# A helical minibinder against RuvC

RuvC is a bacterial endonuclease that resolves Holliday junctions during DNA recombination.

Target sequence: MRILGIDPGYAIMGYGVLDYNGNRFKTVGYGSVETEAGLPMPERLKLLYDGLTEIIQKYEPDEVSIEELFFNRNVTTAIGVGEARGVAMLACVEGGLVVSEYTPMQIKQALVGYGKAEKAQVQMMVKTILNLPEVPKPDDTADAVAAAICHAHSRNARGLGR

The site on RuvC centered on a helix bearing Ala120, Gln121, Met124, Met125, Lys127, Thr128 and Ile129. Around it lay the stretch from Ala110 to Lys116, together with Asn131, His153 and Arg24.

Starting binder: QFSEENEEEYTELMEELEELIEKYGDEILYEFLEFAYEEYKEVKTDEELEELIQFIKYFLKYIIIILIQNQ

Predicted structure:
């Protein structure tokens, strides 16, 4: 099956697309949708929506994983991230996709084995699990890929019972 | 400063990693070895050492699967 991971943001929205079969991952693609600083927020949000819609059409994922918003971020950016997240969810729902959400703690637990893991530890595990030559860049892309891996592991736990 | 149990477990895991390096030689194993040593230098509490131990265990679990699949 194919999983789309999303790290929502209004300046950079990271994405990662993985095929997951028999506890094995295959990296299909990853990248980001970026918007220019200085554009009005409505225009930035439309670019994010259109960009994600194109990604969904291109890759035809089966399931979607989005990192849950954690409110300890800077207040000024939290509103913009929330708006970008809402746009991302809308694009997924219009694409006929069910969205699963995971907290930063859940993602860290699934990638590193404990919930207070450092970003560098998560990134090392992304590289290791996917057998990549380098950690995906920008960090937003690596975070999106981590969310996709987290989803794959979380759904397996339900199905296997172990 | 740390418990003897945790120090011994860390040492045993690092020895296991070195054995995998000797057997497979993959660059990711060398990179992780260096990463784990640098992380250990920053450990200040027994809880932090326990967290590092869990991270190394998780890495070893996944890397063995990947190394076997790439044969």
């Amino acid at each position: 099956m194919r999983i789309l991971g999303i790290d929502p943001g209004y300046a950079i929205m990271g994405y990662g697309v993985l095929d997951y079969n028999g506890n094995r991952f295959k990296t299909v693609g990853y990248g980001s949708v970026e918007t220019e600083a200085g554009l009005p927020m409505p225009e930035r949000l439309k670019l994010l929506y259109d960009g994600l819609t194109e990604i969904i059409q291109k890759y035809e994922p089966d399931e979607v994983s989005i990192e849950e918003l954690f409110f300890n971020r800077n207040v000024t950016t939290a509103i913009g991230v929330g708006e970008a997240r809402g746009v991302a969810m809308l694009a997924c729902v219009e694409g006929g996709l069910v969205v699963s959400e995971y907290t930063p703690m859940q993602i860290k637990q699934a990638l590193v084995g404990y919930g207070k893991a450092e970003k560098a530890q998560v990134q090392m595990m992304v590289k290791t699990i996917l057998n990549l030559p380098e950690v995906p860049k920008p960090d937003d892309t690596a975070d999106a890929v981590a969310a996709a891996i987290c989803h794959a592991h979380s759904r397996n736990a339900r199905g296997l019972g172990r | 400063q740390f418990s003897e149990e945790n120090e011994e477990e860390y040492t045993e895991l690092m020895e296991e990693l070195e054995e995998l390096i000797e057997k497979y030689g993959d660059e990711i194993l060398y990179e992780f070895l260096e990463f784990a040593y640098e992380e250990y230098k920053e450990v200040k509490t027994d809880e932090e050492l326990e967290e590092l131990i869990q991270f190394i265990k998780y890495f070893l679990k996944y890397i063995i699967i990947i190394l076997i699949q790439n044969q």

This 71-residue minibinder met the site with its second and third helices. Each mutant was compared with the template, the best design up to that point. All structures were predicted, and every outcome was computed from them rather than measured.

## Phe59→Leu

Phe59→Leu, in the binder's third helix, was predicted to impair binding. The phenylalanine had rested on the target's Met125 and Thr128, and the mutant could not be placed with confidence. Leucine is also hydrophobic, but may have been too small to fill the ring's space.

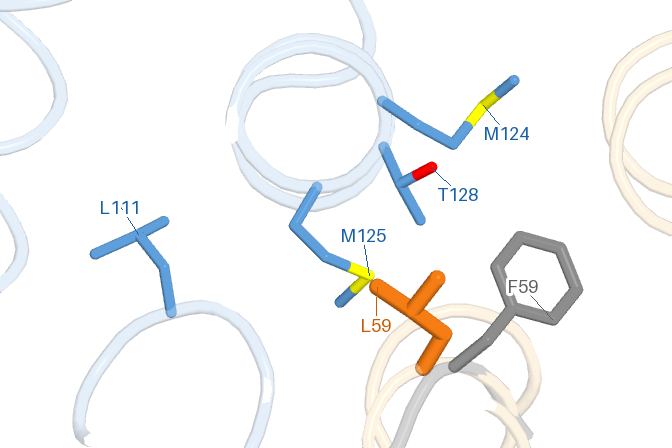
Phe59→Leu, overlaid on the template's pose, with the old side chain gray, the new one orange and target Leu111, Met124, Met125 and Thr128 blue. Throughout, dashed lines are the polar contacts of just the one model drawn; the description keeps to bonds found in a majority of the models.

## Phe32→Ser, Glu51→Asp and Ile63→Arg

With Phe32→Ser, Glu51→Asp and Ile63→Arg, predicted affinity fell. Binder Phe32 had covered target Met124, Glu51 had leaned on target Tyr114, and Ile63 had grazed target Thr128. No reliable pose emerged. Giving up two nonpolar side chains was a plausible cause, though no single substitution could be blamed.

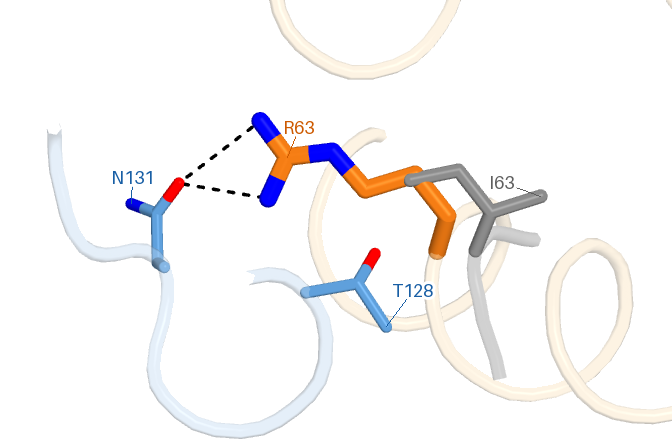
Ile63→Arg beside target Thr128 and Asn131.

## Tyr62→Asp and Gln69→Ser

The mutant combining Tyr62→Asp and Gln69→Ser came out behind in the prediction, and its placement was uncertain. Binder Tyr62 had lain against the target's Met125, Ile129 and His153, hydrogen-bonding to the histidine, while binder Gln69 had met target Arg24. A short, charged aspartate would probably suit the tyrosine's largely nonpolar surroundings poorly.

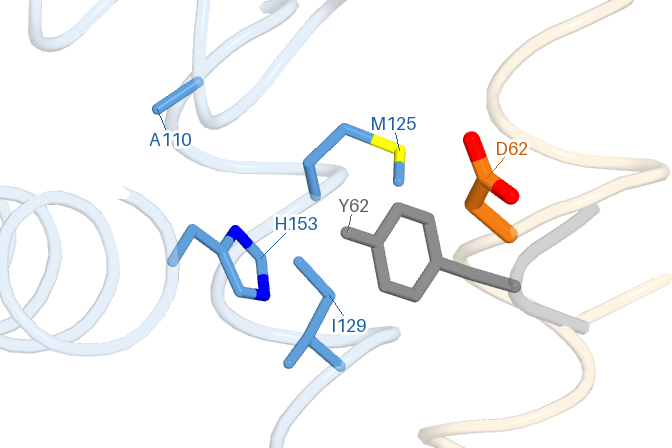
Tyr62→Asp, overlaid on the template's pose, with target Ala110, Met125, Ile129 and His153.

## Phe35→Met

Phe35→Met, in the second helix, brought a large predicted gain. The ring had contacted target Ala120, Gln121 and Met124, and methionine retained Ala120 and Met124. Binder Glu39 now packed against target Gln121 and binder Ile63 against target Thr128, although binder Tyr58 lost a backbone hydrogen bond to the target and binder Ile66 left Thr128. The slimmer, flexible side chain may have let the helices settle more comfortably. This mutant became the template.

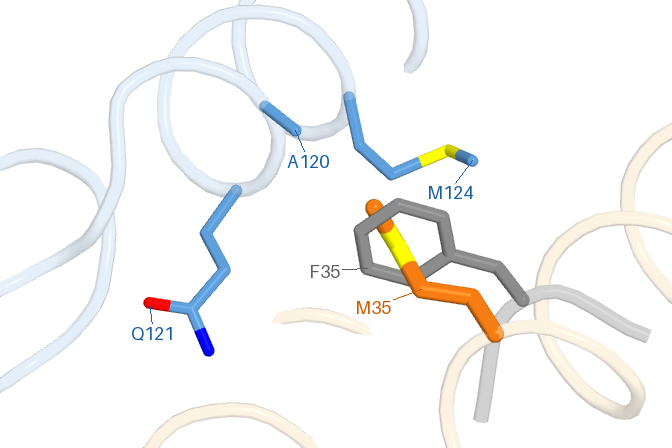
Phe35→Met with target Ala120, Gln121 and Met124.

## Met35→Ile, Glu51→Asp and Phe59→Leu

Together, Met35→Ile, Glu51→Asp and Phe59→Leu were strongly disfavored by the calculation. Without a dependable pose, their former contacts with target Ala120, Met124, Tyr114, Met125 and Thr128 could not be followed. Leu59 had already been unfavorable alone, so the result said little about isoleucine at binder position 35.

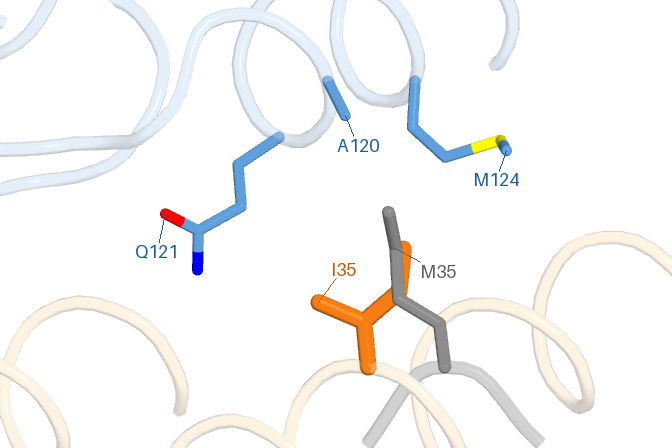
Met35→Ile near target Ala120, Gln121 and Met124.

## Gln54→Asp and Ile63→Tyr

Gln54→Asp with Ile63→Tyr gave a predicted loss. Binder Gln54 had packed against target Gly113, whereas aspartate only skimmed Gly113 and Val112. Tyrosine likewise made lighter contact with target Thr128 than isoleucine had, and binder Asn70 lost its hydrogen bond to target Asn131. Either substitution might have loosened the fit.

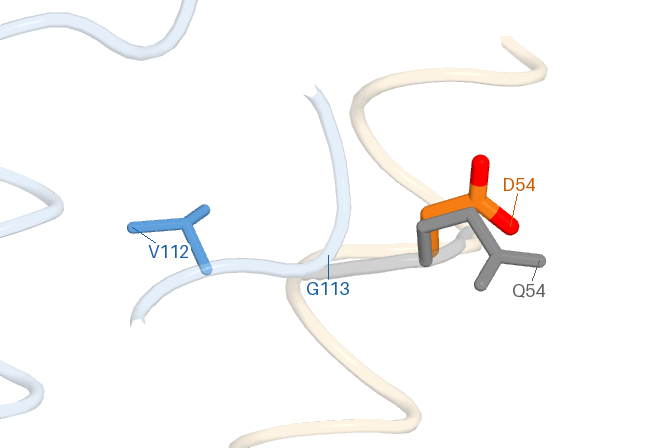
Gln54→Asp beside target Val112 and Gly113.

## Glu51→Gly, Tyr58→Gln and Ile66→Val

Predicted affinity rose with Glu51→Gly, Tyr58→Gln and Ile66→Val. Binder Tyr58 had lain on target Leu111, Val112 and Gly113. Glutamine kept Leu111 and Val112, reached Met125, and hydrogen-bonded to the backbone of Ala110 and Leu111. Glycine gave up most of the contact with target Tyr114, and valine stayed on target Asn131, though binder Asn70 no longer bonded to it.

An amide is a natural partner for exposed backbone, making Gln58 a likely contributor, but its effect was not isolated. All three substitutions passed into the template.

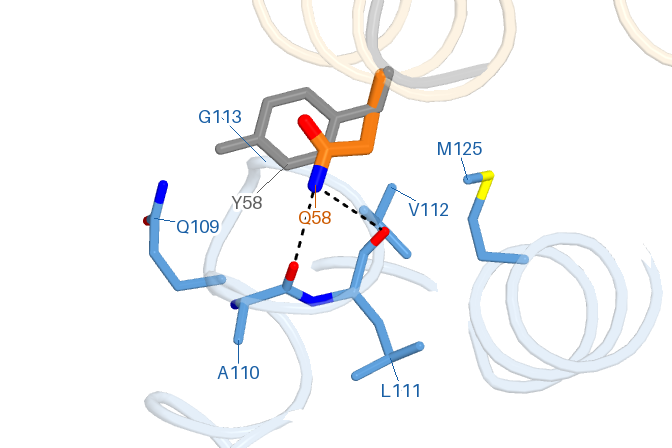
Tyr58→Gln with target Ala110, Leu111, Val112, Gly113 and Met125.

## Gln69→Ala

Gln69→Ala left predicted affinity essentially unchanged. Alanine scarcely reached target Arg24, on which glutamine had rested, suggesting that this peripheral contact contributed little. The template kept Gln69.

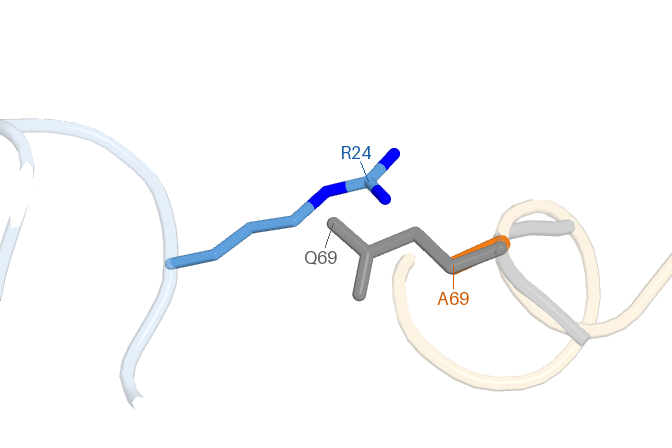
Gln69→Ala beside target Arg24.

## Glu18→Lys and Ile63→Tyr

The pairing of Glu18→Lys and Ile63→Tyr came out ahead in the prediction. Binder position 18, in the first helix, had no persistent target contact with either charge, and Tyr63 only brushed target Thr128, where isoleucine had packed. Elsewhere, binder Ile28 reached target Met124, binder Val66 reached target Ile129, and binder Gln69 gained a backbone hydrogen bond with target Arg24.

The substituted residues' own contacts did not explain the result, and Tyr63 had earlier been part of a disfavored mutant. Both substitutions were carried forward.

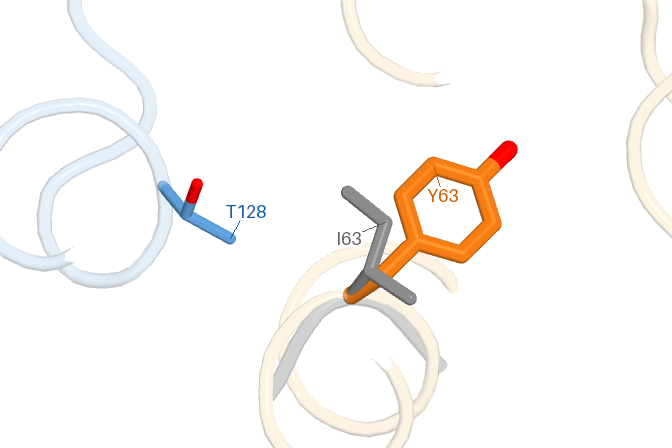
Ile63→Tyr next to target Thr128.

## Gln54→Asn

The calculation rated Gln54→Asn about level with the template. Glutamine had only loosely met target Val112, Gly113 and Tyr114, while asparagine hydrogen-bonded to the Gly113 backbone. Such a bond may merely replace one to water. Gln54 was retained.

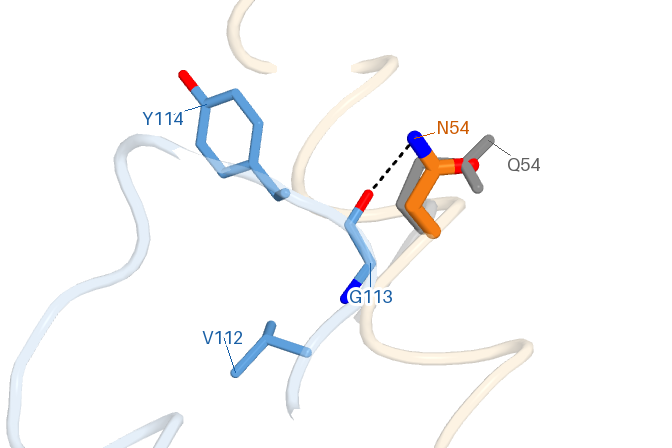
Gln54→Asn with target Val112, Gly113 and Tyr114.

## Gly51→Asp, Phe55→Leu and Phe59→Val

A large predicted loss followed Gly51→Asp, Phe55→Leu and Phe59→Val, and no trustworthy pose was found. Binder Gly51 had hardly met the target. Binder Phe55, however, had spanned target Val112, Gln121, Met124 and Met125, and binder Phe59 had covered target Met124 and Thr128. Shrinking both rings probably hollowed out the interface, although the aspartate may have shared the blame.

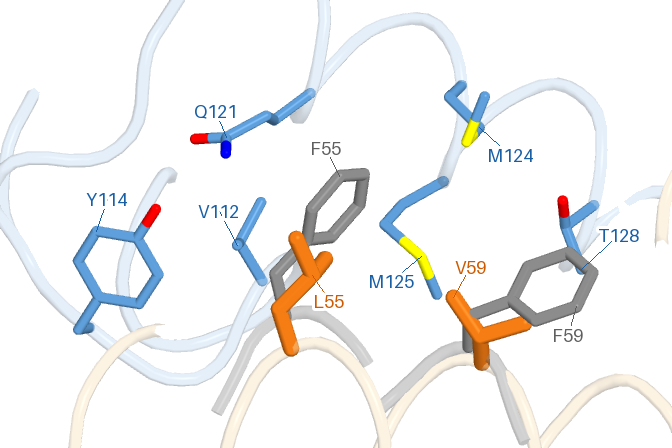
Phe55→Leu and Phe59→Val with target Val112, Gln121, Met124, Met125 and Thr128.

## Met35→Gln, Tyr62→Asn and Gln69→Tyr

Met35→Gln, Tyr62→Asn and Gln69→Tyr were jointly predicted to impair binding. Binder Gln35 stayed on target Met124 but traded packing on Ala120 and Gln121 for a hydrogen bond to the Ala120 backbone. Binder Asn62 kept target Met125 and Ile129 but lost His153 entirely. Binder Tyr69 lay on target Arg24 without the earlier hydrogen bonds to Asn23 and Arg24, and binder Ile28 left target Thr128. The new polar contact apparently did not repay these losses.

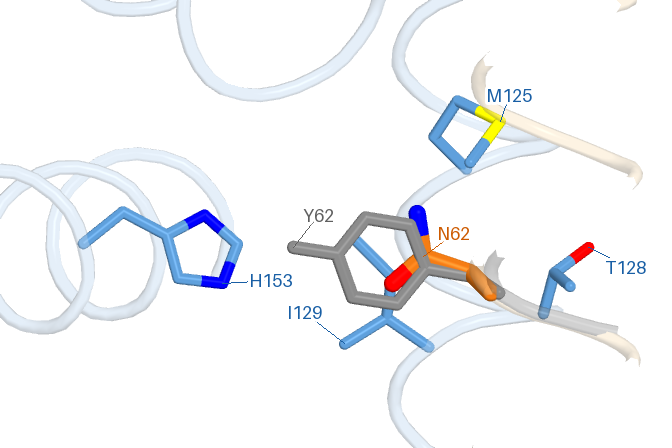
Tyr62→Asn with target Met125, Thr128, Ile129 and His153.

## Phe55→Gln

Predicted affinity fell sharply with Phe55→Gln alone. Glutamine touched target Val112 and Tyr114 and hydrogen-bonded to Gln121, but abandoned target Met124 and Met125. Binder Ile28, Glu39 and Gln58 also lost packing. Methionine sulfurs pair well with aromatic rings, and a polar amide was probably a poor replacement over this hydrophobic patch.

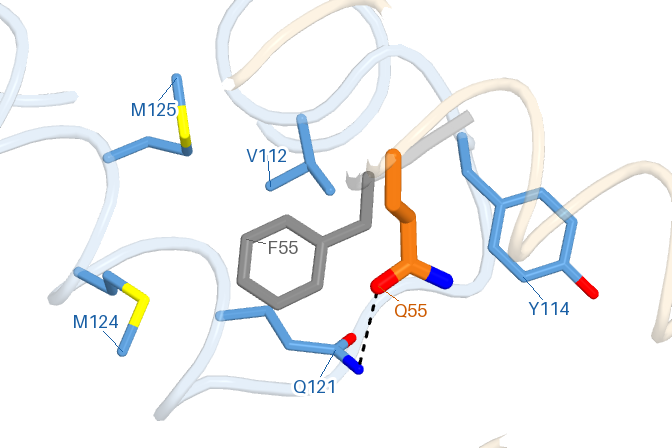
Phe55→Gln with target Val112, Tyr114, Gln121, Met124 and Met125.

## Leu29→Ala, Gln58→Asn and Tyr63→Ile

The mutant carrying Leu29→Ala, Gln58→Asn and Tyr63→Ile came out far behind in the prediction. Asparagine, a methylene shorter, kept its bond to the target's Leu111 backbone but lost the bond to Ala110 and the packing on Leu111 and Met125. Binder Ile63 returned to target Thr128, while the contacts that binder Ile28, Val66 and Gln69 had gained alongside Lys18 and Tyr63 disappeared. Binder position 29 made no lasting target contact, though alanine might have weakened the binder's own fold. These effects could not be separated.

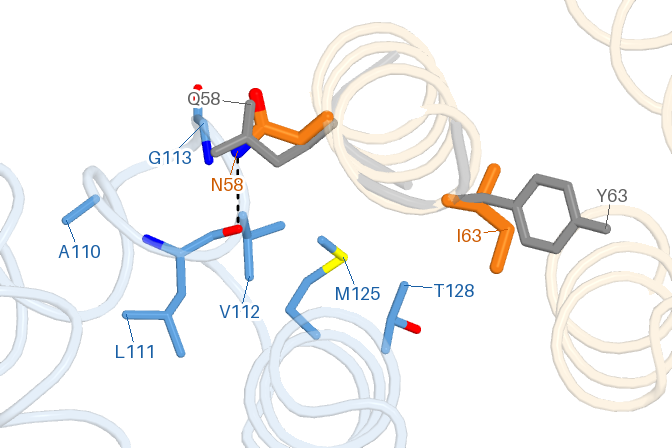
Gln58→Asn and Tyr63→Ile with target Ala110, Leu111, Val112, Met125 and Thr128.

## Glu47→Leu

Glu47→Leu made no clear difference to predicted binding. The glutamate, early in the third helix, had formed a salt bridge with target Lys116, whereas leucine only glanced off target Tyr114. Ion pairs at an interface's edge compete with water, and this one seemed dispensable. The template was unchanged.

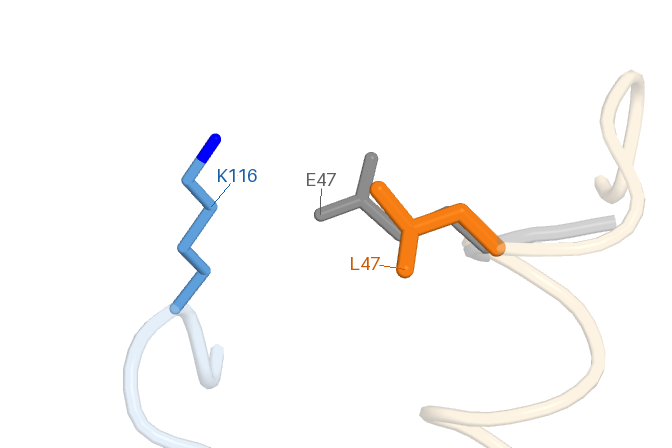
Glu47→Leu near target Lys116.

## Glu47→Tyr

Glu47→Tyr was also neutral in the calculation. The ring lay against target Lys116 in place of the salt bridge, consistent with a tolerant position. Glu47 stayed.

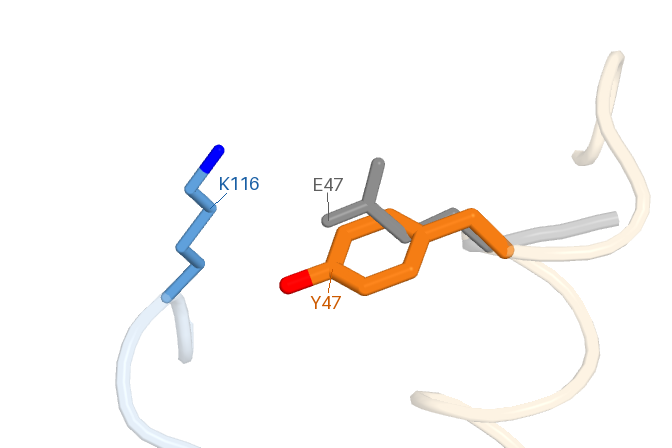
Glu47→Tyr beside target Lys116.

## The resulting design

The best design carried Glu18→Lys, Phe35→Met, Glu51→Gly, Tyr58→Gln, Ile63→Tyr and Ile66→Val. It came out far ahead of the starting binder in the prediction, with a confidently modelled interface.

Final binder: QFSEENEEEYTELMEELKELIEKYGDEILYEFLEMAYEEYKEVKTDEELEGLIQFIKQFLKYYIIVLIQNQ

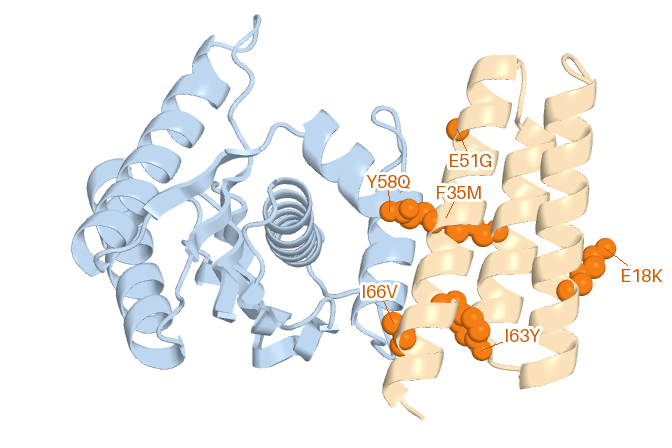
The final complex, with RuvC pale blue, the binder pale orange and side chains that differ from the start as orange spheres.

## What the predictions favor

The predictions favored a hydrophobic center over the target's Val112, Met124, Met125 and Thr128, with phenylalanines at binder positions 55 and 59, flanked by Ile28 and Phe32. At binder position 35, against target Ala120 and Met124, flexible methionine was clearly preferred to phenylalanine.

Around that center, the favored designs had binder Gln58, long enough to bond to the target's Ala110 and Leu111 backbone, and binder Tyr62, which packed on target Met125 and Ile129 while bonding to His153. Neither was tested alone, nor were Lys18 and Tyr63. Binder Glu31 paired with target Lys127 and binder Glu39 with target Gln121, but they were never varied.

Binder positions 47, 54 and 69 tolerated the single substitutions tried, without predicted gain. The calculations argued chiefly against shrinking the central aromatic residues or trading their packing for a hydrogen bond.